User: The target is integration host factor from Rhodococcus qingshengii.

Target sequence: MAFPVQTVEQRTVSLSRAIEVRKLRSVLLSSVRSGKMTVPELFVRSSVDEVVRKTKVSTLIHALPGFSAESATALIENLCIPDSRRVGGLNRFQREALIAALVDP

Starting minibinder: GEEEDDEERDRRDYERMKRYVAAALRMLIEKNKGDPELRRLLEKALEAFERVPVSPAMLQKLLVILFKLNSKRHSRDQILRGLRELFEEMEQ

The predicted pose of the binder on its target:
């Protein structure tokens, strides 16, 4: 019976992928924190990088030097970006607004 | 998602931003009663905003200006110039 074996294998692959995604996001956020990855560079990479696309905007802003969780939330709220929004869900105009606000906060 | 899902999300975002900007302008007009030049420009901006269609690009520019006004990290004169320029563009 192939169903039980395929089901177990599918769950195992899904768990391994989730662990790998968490590791990749941790590396991404560390690179943002250290300045190795700028926000404009991150938006460019989002076109080909699912981990970037699925990162919450608030989490991204909080990783930047000089931001607290409170100030990150305040920034995206003032740009009328929903708190649950992920990088991949920002259109061109929202990306430009965020970059402009970050350049001269 | 489907193409319709992305278009629907963008439309909801645009309408939310329009409502937010109008509310923010009204609040700033009330809070700046003691600054007649700033209040007058804010009132003109709100009037133009409600009268003419606003492109997504223009809406984004206005959001950034309002954010900077609330942050108080920019000089009053810088904010007034930005509002005047945006208002003139909206009146075209």
């Amino acid at each position: 019976m192939a169903f039980p074996v395929q089901t177990v294998e599918q769950r195992t692959v899904s768990l391994s992928r989730a662990i790998e995604v968490r590791k990749l996001r941790s590396v991404l956020l560390s690179s943002v924190r250290s300045g190795k990855m700028t926000v404009p560079e991150l938006f460019v990479r989002s076109s080909v990088d699912e981990v970037v696309r699925k990162t919450k905007v608030s989490t991204l802003i909080h990783a930047l030097p000089g931001f607290s969780a409170e100030s990150a939330t305040a920034l995206i709220e003032n740009l009328c970006i929903p708190d649950s929004r992920r990088v991949g869900g920002l259109n061109r105009f929202q990306r430009e607004a965020l970059i402009a606000a970050l350049v001269d906060p | 998602g489907e193409e319709e899902d992305d278009e629907e999300r963008d439309r909801r975002d645009y309408e939310r931003m329009k409502r937010y900007v109008a509310a923010a302008l009204r609040m700033l007009i009330e809070k700046n009663k003691g600054d007649p030049e700033l209040r007058r420009l804010l009132e003109k901006a709100l009037e133009a905003f409600e009268r003419v269609p606003v492109s997504p690009a223009m809406l984004q520019k206005l959001l950034v200006i309002l954010f900077k006004l609330n942050s108080k990290r920019h000089s009053r004169d810088q904010i007034l110039r930005g509002l005047r320029e945006l208002f003139e563009e909206m009146e075209q």

All structures and binding outcomes here come from computation, with no experimental measurement behind them.

What does A24K/G82H do? Neither binder residue, Ala24 in helix 1 or Gly82 in helix 4, keeps in contact with the target.

Model: The variant ranks better and becomes the template. Lys24 grazes the target's Asn78, while His82 stays off the interface. The lysine's longer reach may contribute, but neither mutation is tested alone.

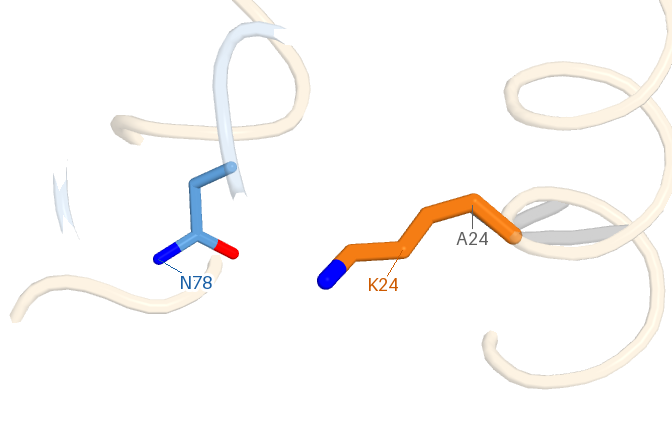
A24K beside the target's Asn78, with the old side chain gray, the new one orange and target residues blue. Throughout, dashed lines are the polar contacts of just the one model drawn; the text follows the consensus of the predictions, so the two can differ.

User: And Y20Q/F67Y? The binder's Tyr20 hydrogen-bonds to the target's Asn78 and lies against it and Cys80. The binder's Phe67, in helix 3, rests on the target's Leu75, Asn78 and Ala101.

Model: Predicted binding is about the same, so the template stays. Gln20 keeps only Cys80, while Tyr67 retains the old ring's partners. The binder's Arg16 loses Cys80, but its Leu63 settles against Leu79 and its Lys68 hydrogen-bonds to Ala100's backbone. Gains and losses may cancel.

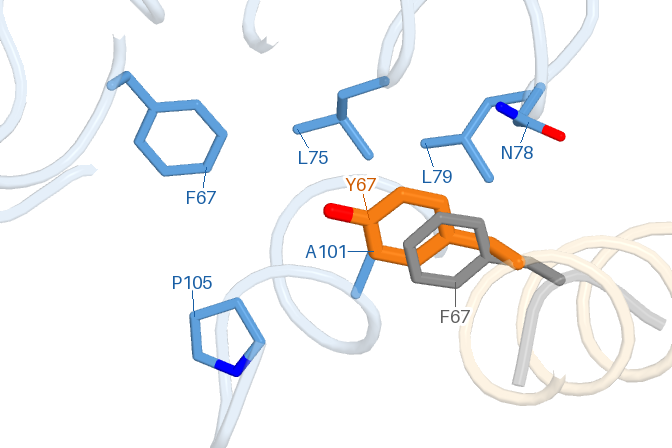
F67Y with the target's Leu75, Asn78 and Ala101.

User: What about R16I/Q60Y? Arg16 touches the target's Cys80 and sits near its like-charged Arg85. Gln60 lies against the target's Phe93, Glu96 and Ala97.

Model: The ranking hardly moves, and neither mutation is kept. Ile16 has no lasting contact, and Tyr60 meets the target's Phe93, Gln94 and Ala97. The binder's Leu63 gains Leu79 and Cys80, while its Tyr20 stops packing against Asn78. Arginine seems dispensable at position 16, at least in this pairing.

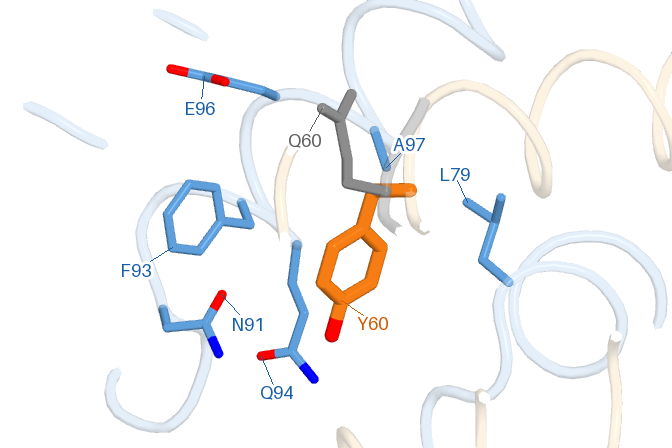
Q60Y near the target's Phe93, Gln94, Glu96 and Ala97.

User: How does D13E/R16E fare? Asp13, in helix 1, forms a salt bridge with the target's Arg85 and a hydrogen bond with its Gln94. Arg16 lies against the target's Cys80.

Model: It ranks far worse and is dropped. No reliable binding arrangement emerges, although both glutamates could in principle attract Arg85. The longer side chain at position 13 may spoil the geometry, but R16E could also be responsible.

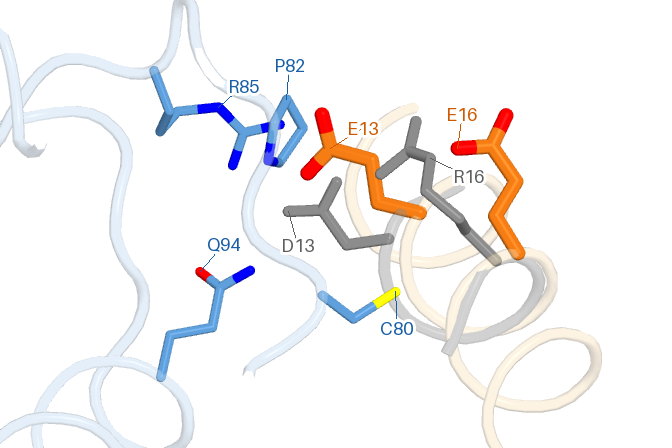
D13E/R16E laid onto the earlier design's pose, near the target's Cys80, Arg85 and Gln94.

User: What happens with Y20Q/H74G? Tyr20 contacts the target's Asn78 and Cys80. His74, in a loop, lies against the target's Asp104 and Pro105 and hydrogen-bonds to their backbone.

Model: This is expected neither to help nor to hurt, leaving the template unchanged. Gln20 again keeps only Cys80, Gly74 just brushes Asp104, and the binder's Arg16 loses Cys80. Possibly in compensation, its Lys24 forms a salt bridge with Glu77 and leans on Asn78, and its Leu63 meets Leu79.

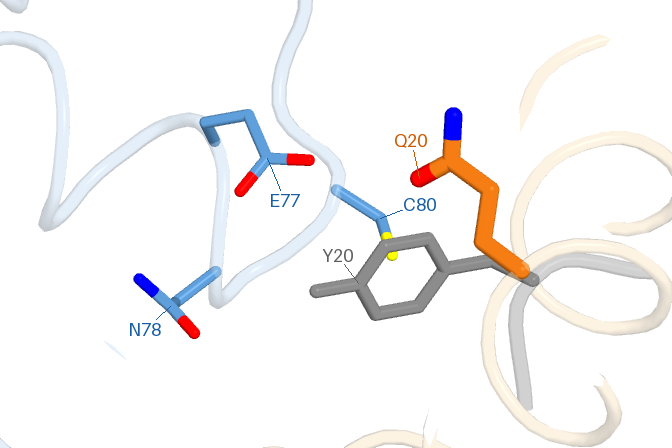
Y20Q beside the target's Glu77, Asn78 and Cys80.

User: And L63D/F67Y? Leu63 lightly touches the target's Asn78 and Leu79, while the binder's Phe67 rests on Leu75, Asn78 and Ala101.

Model: The pair is predicted to weaken binding greatly and is set aside. The binder cannot be placed with confidence. Since F67Y was tolerated earlier, suspicion falls on Asp63, which would put a charge beside the target's nonpolar Leu79.

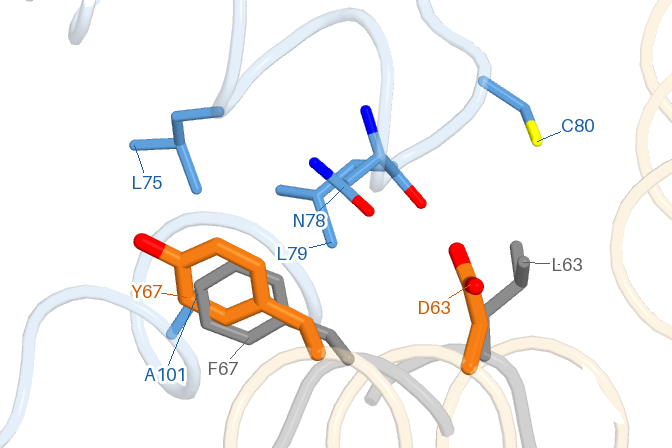
L63D/F67Y among the target's Leu75, Asn78, Leu79 and Ala101.

User: What does D13Y/K68R do? Asp13 pairs with the target's Arg85 and Gln94, and Lys68 skims its Ala100 and Asp104.

Model: This ranks far below the template, which stays. There is no dependable model of the complex. K68R preserves a charge, whereas Tyr13 adds bulk and cannot form the salt bridge, making it the likelier cause.

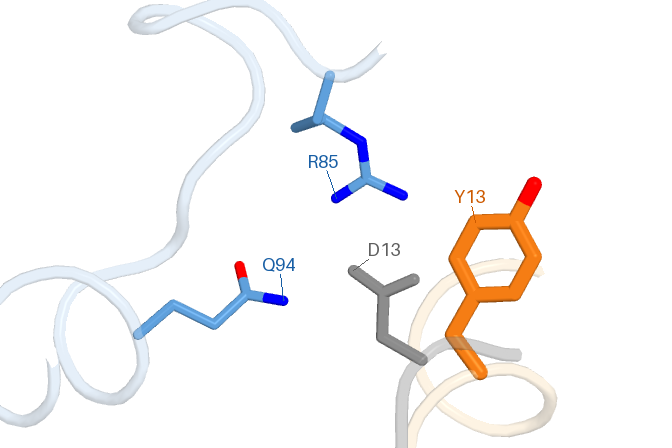
D13Y laid onto the earlier design's pose, with the target's Arg85 and Gln94.

User: How about D10E/A57V? Asp10 touches and hydrogen-bonds to the target's Asn91, and Ala57, in helix 3, sits against its Phe93.

Model: These are expected to hurt a great deal, so neither is kept. Glu10 still touches Asn91 but lacks the hydrogen bond, and Val57 still meets Phe93. The lost bond or valine's branching may matter, though the contacts hardly explain so large a drop.

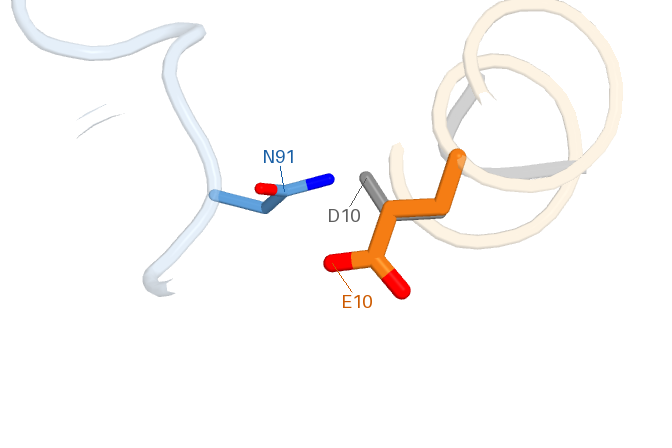
D10E beside the target's Asn91.

User: What of D13A/R73E? Asp13 engages the target's Arg85 and Gln94, while the binder's loop residue Arg73 lies against Pro105.

Model: The variant ranks much worse and is discarded. Its position on the target is uncertain. Alanine can make neither of Asp13's polar interactions, and Glu73 might also be repelled by the target's Asp104.

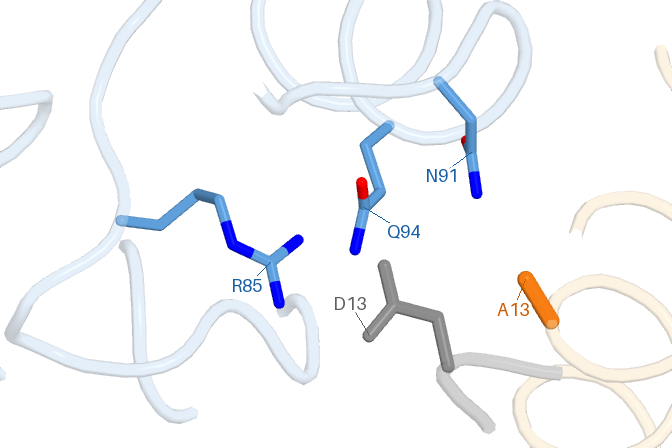
D13A near the target's Arg85, Asn91 and Gln94.

User: And D13Q/K24R? Asp13 has those same partners, and Lys24 grazes the target's Asn78.

Model: Predicted binding weakens sharply, so the template stands. No convincing complex forms. Glutamine can hydrogen-bond, but is longer than aspartate and uncharged. Glutamate, tyrosine, alanine and glutamine all fare badly here, suggesting that both length and charge matter, although each comes with another mutation.

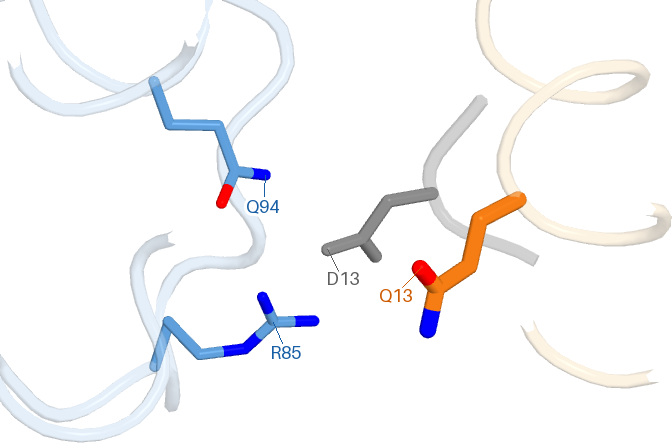
D13Q laid onto the earlier design's pose, with the target's Arg85 and Gln94.

User: What does R9E/R16K do? Arg9 lies against the target's Arg85 and Gly89 and hydrogen-bonds to Gly89's backbone. Arg16 touches the target's Cys80. Both sit near Arg85's positive charge.

Model: It ranks far worse and is not carried forward. The binder finds no well-defined placement. Glutamate looks complementary to Arg85, but cannot donate a hydrogen bond as arginine does, so the Gly89 link may matter more than charge matching. R16K may share the blame.

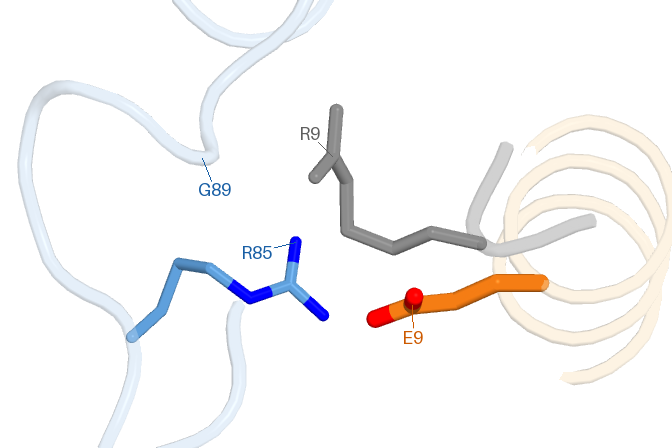
R9E laid onto the earlier design's pose, near the target's Arg85 and Gly89.

User: How does R16K/L63Y fare? Arg16 rests on the target's Cys80, and Leu63 brushes its Asn78 and Leu79.

Model: A large loss of binding is predicted, and the template stays. No trustworthy pose results. Tyrosine may be too bulky at position 63, but R16K appears in the previous variant too, so the cause is unresolved.

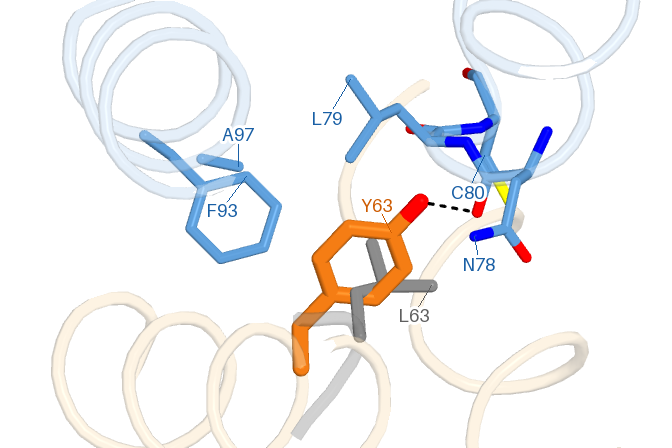
L63Y among the target's Asn78, Leu79, Cys80, Phe93 and Ala97.

User: What about F67Y/K68W? The binder's Phe67 contacts the target's Leu75, Asn78 and Ala101, and Lys68 skims Ala100 and Asp104.

Model: This is expected to help, and it becomes the template. Tyr67 keeps the same partners, and Trp68 lightly touches the target's Ala100 and Ala101. The binder's Leu63 now packs against Leu79, and its Val64 against Ala101. Helix 3 may sit more snugly on this largely nonpolar surface, though neither mutation can be credited alone.

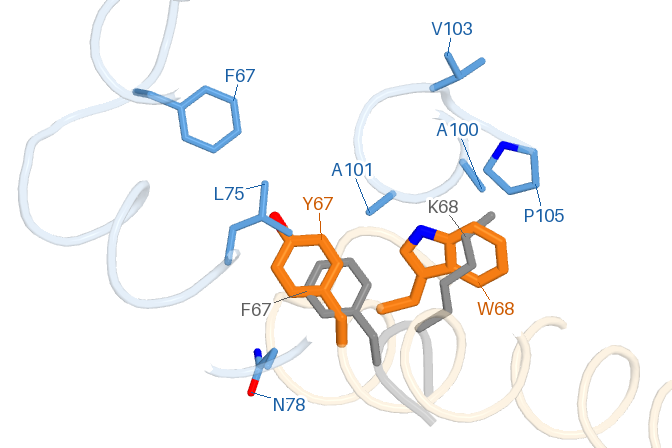
F67Y/K68W with the target's Leu75, Asn78, Ala100 and Ala101.

User: And A57E/S71I? Ala57 touches the target's Phe93, while Ser71, also in helix 3, has no regular partner.

Model: It ranks about level with the template and is not adopted. Glu57 still meets Phe93, and Ile71 stays off the interface. The binder's His74 trades Pro105 for packing and a hydrogen bond with Asp104, while its Val64 loses Ala101. Position 57 apparently has room for a longer, flexible side chain.

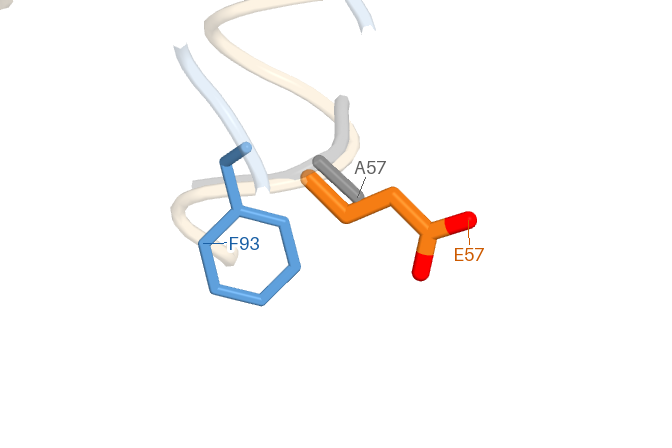
A57E beside the target's Phe93.

User: What happens with R9S/V64A? Arg9 contacts the target's Arg85 and Gly89, and Val64 sits on its Ala97, Ala100 and Ala101.

Model: The pair is expected to hurt badly and is dropped. The complex cannot be modelled reliably. Serine is probably too short to reach Gly89, and alanine would cover less of the target's alanine patch. Either loss could be responsible.

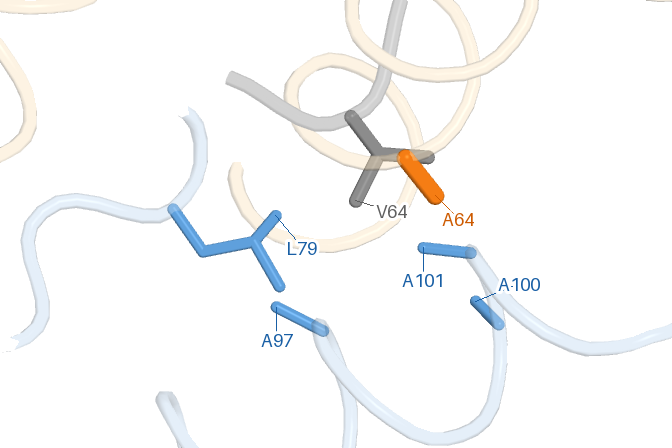
V64A near the target's Ala97, Ala100 and Ala101.

User: How about P53D/Q60M? Pro53, in a loop, makes no lasting target contact. Gln60 now lies against the target's Phe93, Gln94 and Ala97.

Model: These mutations are predicted to strengthen binding, giving a new template. Met60 keeps the same neighbors, Asp53 stays off the interface, and the binder's Asn70 gains a hydrogen bond to the target's Asn78. Flexible, nonpolar methionine plausibly suits Phe93 and Ala97, though Asp53 could contribute indirectly.

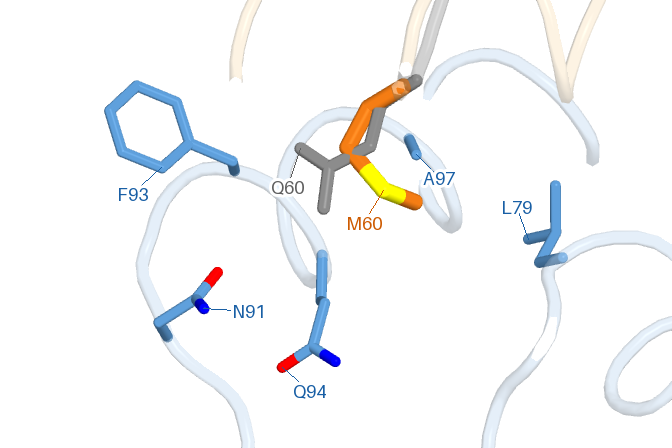
Q60M with the target's Phe93, Gln94 and Ala97.

User: What does V21I/L86V do? Neither Val21 in helix 1 nor Leu86 in helix 4 regularly touches the target.

Model: It ranks worse, so the template stays. Both new residues remain off the interface, and the binder's Leu63 gains contact with the target's Cys80. That does not explain the decline, which might reflect packing within the binder.

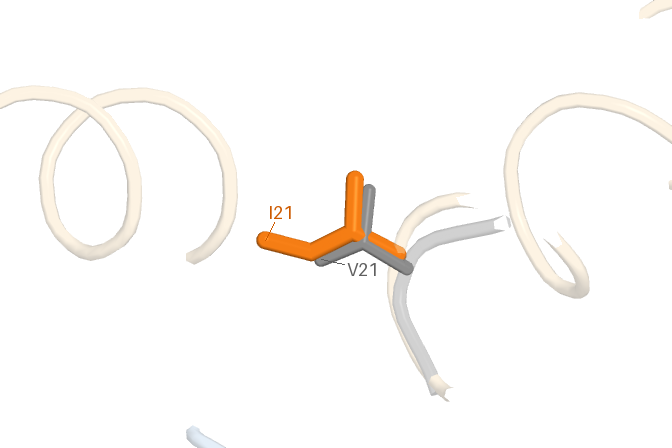
V21I, with no target residue close enough to be drawn.

User: Which design comes out best overall?

Model: The one carrying A24K/P53D/Q60M/F67Y/K68W/G82H. It ranks far better than the start, and its interface is predicted with confidence.

Its sequence is: GEEEDDEERDRRDYERMKRYVAAKLRMLIEKNKGDPELRRLLEKALEAFERVDVSPAMLMKLLVILYWLNSKRHSRDQILRHLRELFEEMEQ

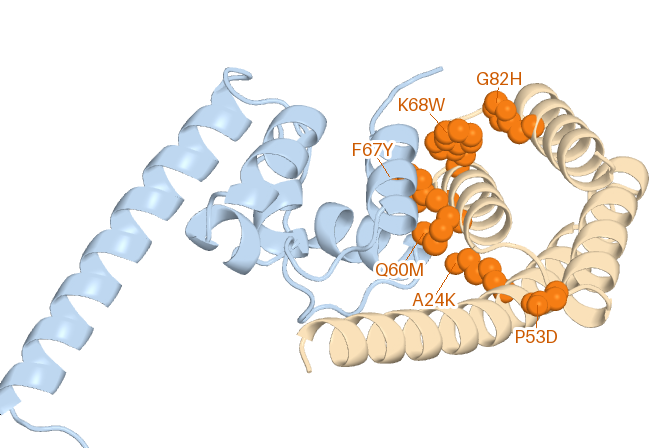
The whole final complex, with the target pale blue, the binder pale orange and side chains that differ from the start as orange spheres.

User: What does this target want from a binder?

Model: On helix 1, the predictions favor precisely placed polar groups. The best-supported is Asp13, short and acidic, facing the target's Arg85 and Gln94. Arg9 reaches Gly89's backbone, and Asp10 hydrogen-bonds to Asn91. Further along, the binder's Met17 and Tyr20 cover Cys80, and its Lys24 hydrogen-bonds to Asn78.

On helix 3, they favor mostly nonpolar side chains: Pro56, Ala57 and Met60 against the target's Phe93, Leu63 against Leu79, and Val64 over Ala97, Ala100 and Ala101. An aromatic ring at position 67 covers Leu75, Asn78 and Ala101, with Trp68 alongside. Binder positions 20 and 74 appear more forgiving.

The predictions argue against replacing Asp13 or Arg9, putting a charge or a large ring at position 63, and shrinking Val64. Even mild-looking swaps such as D10E/A57V and V21I/L86V are expected to hurt. Because every variant changes two residues, these preferences for individual positions remain inferences.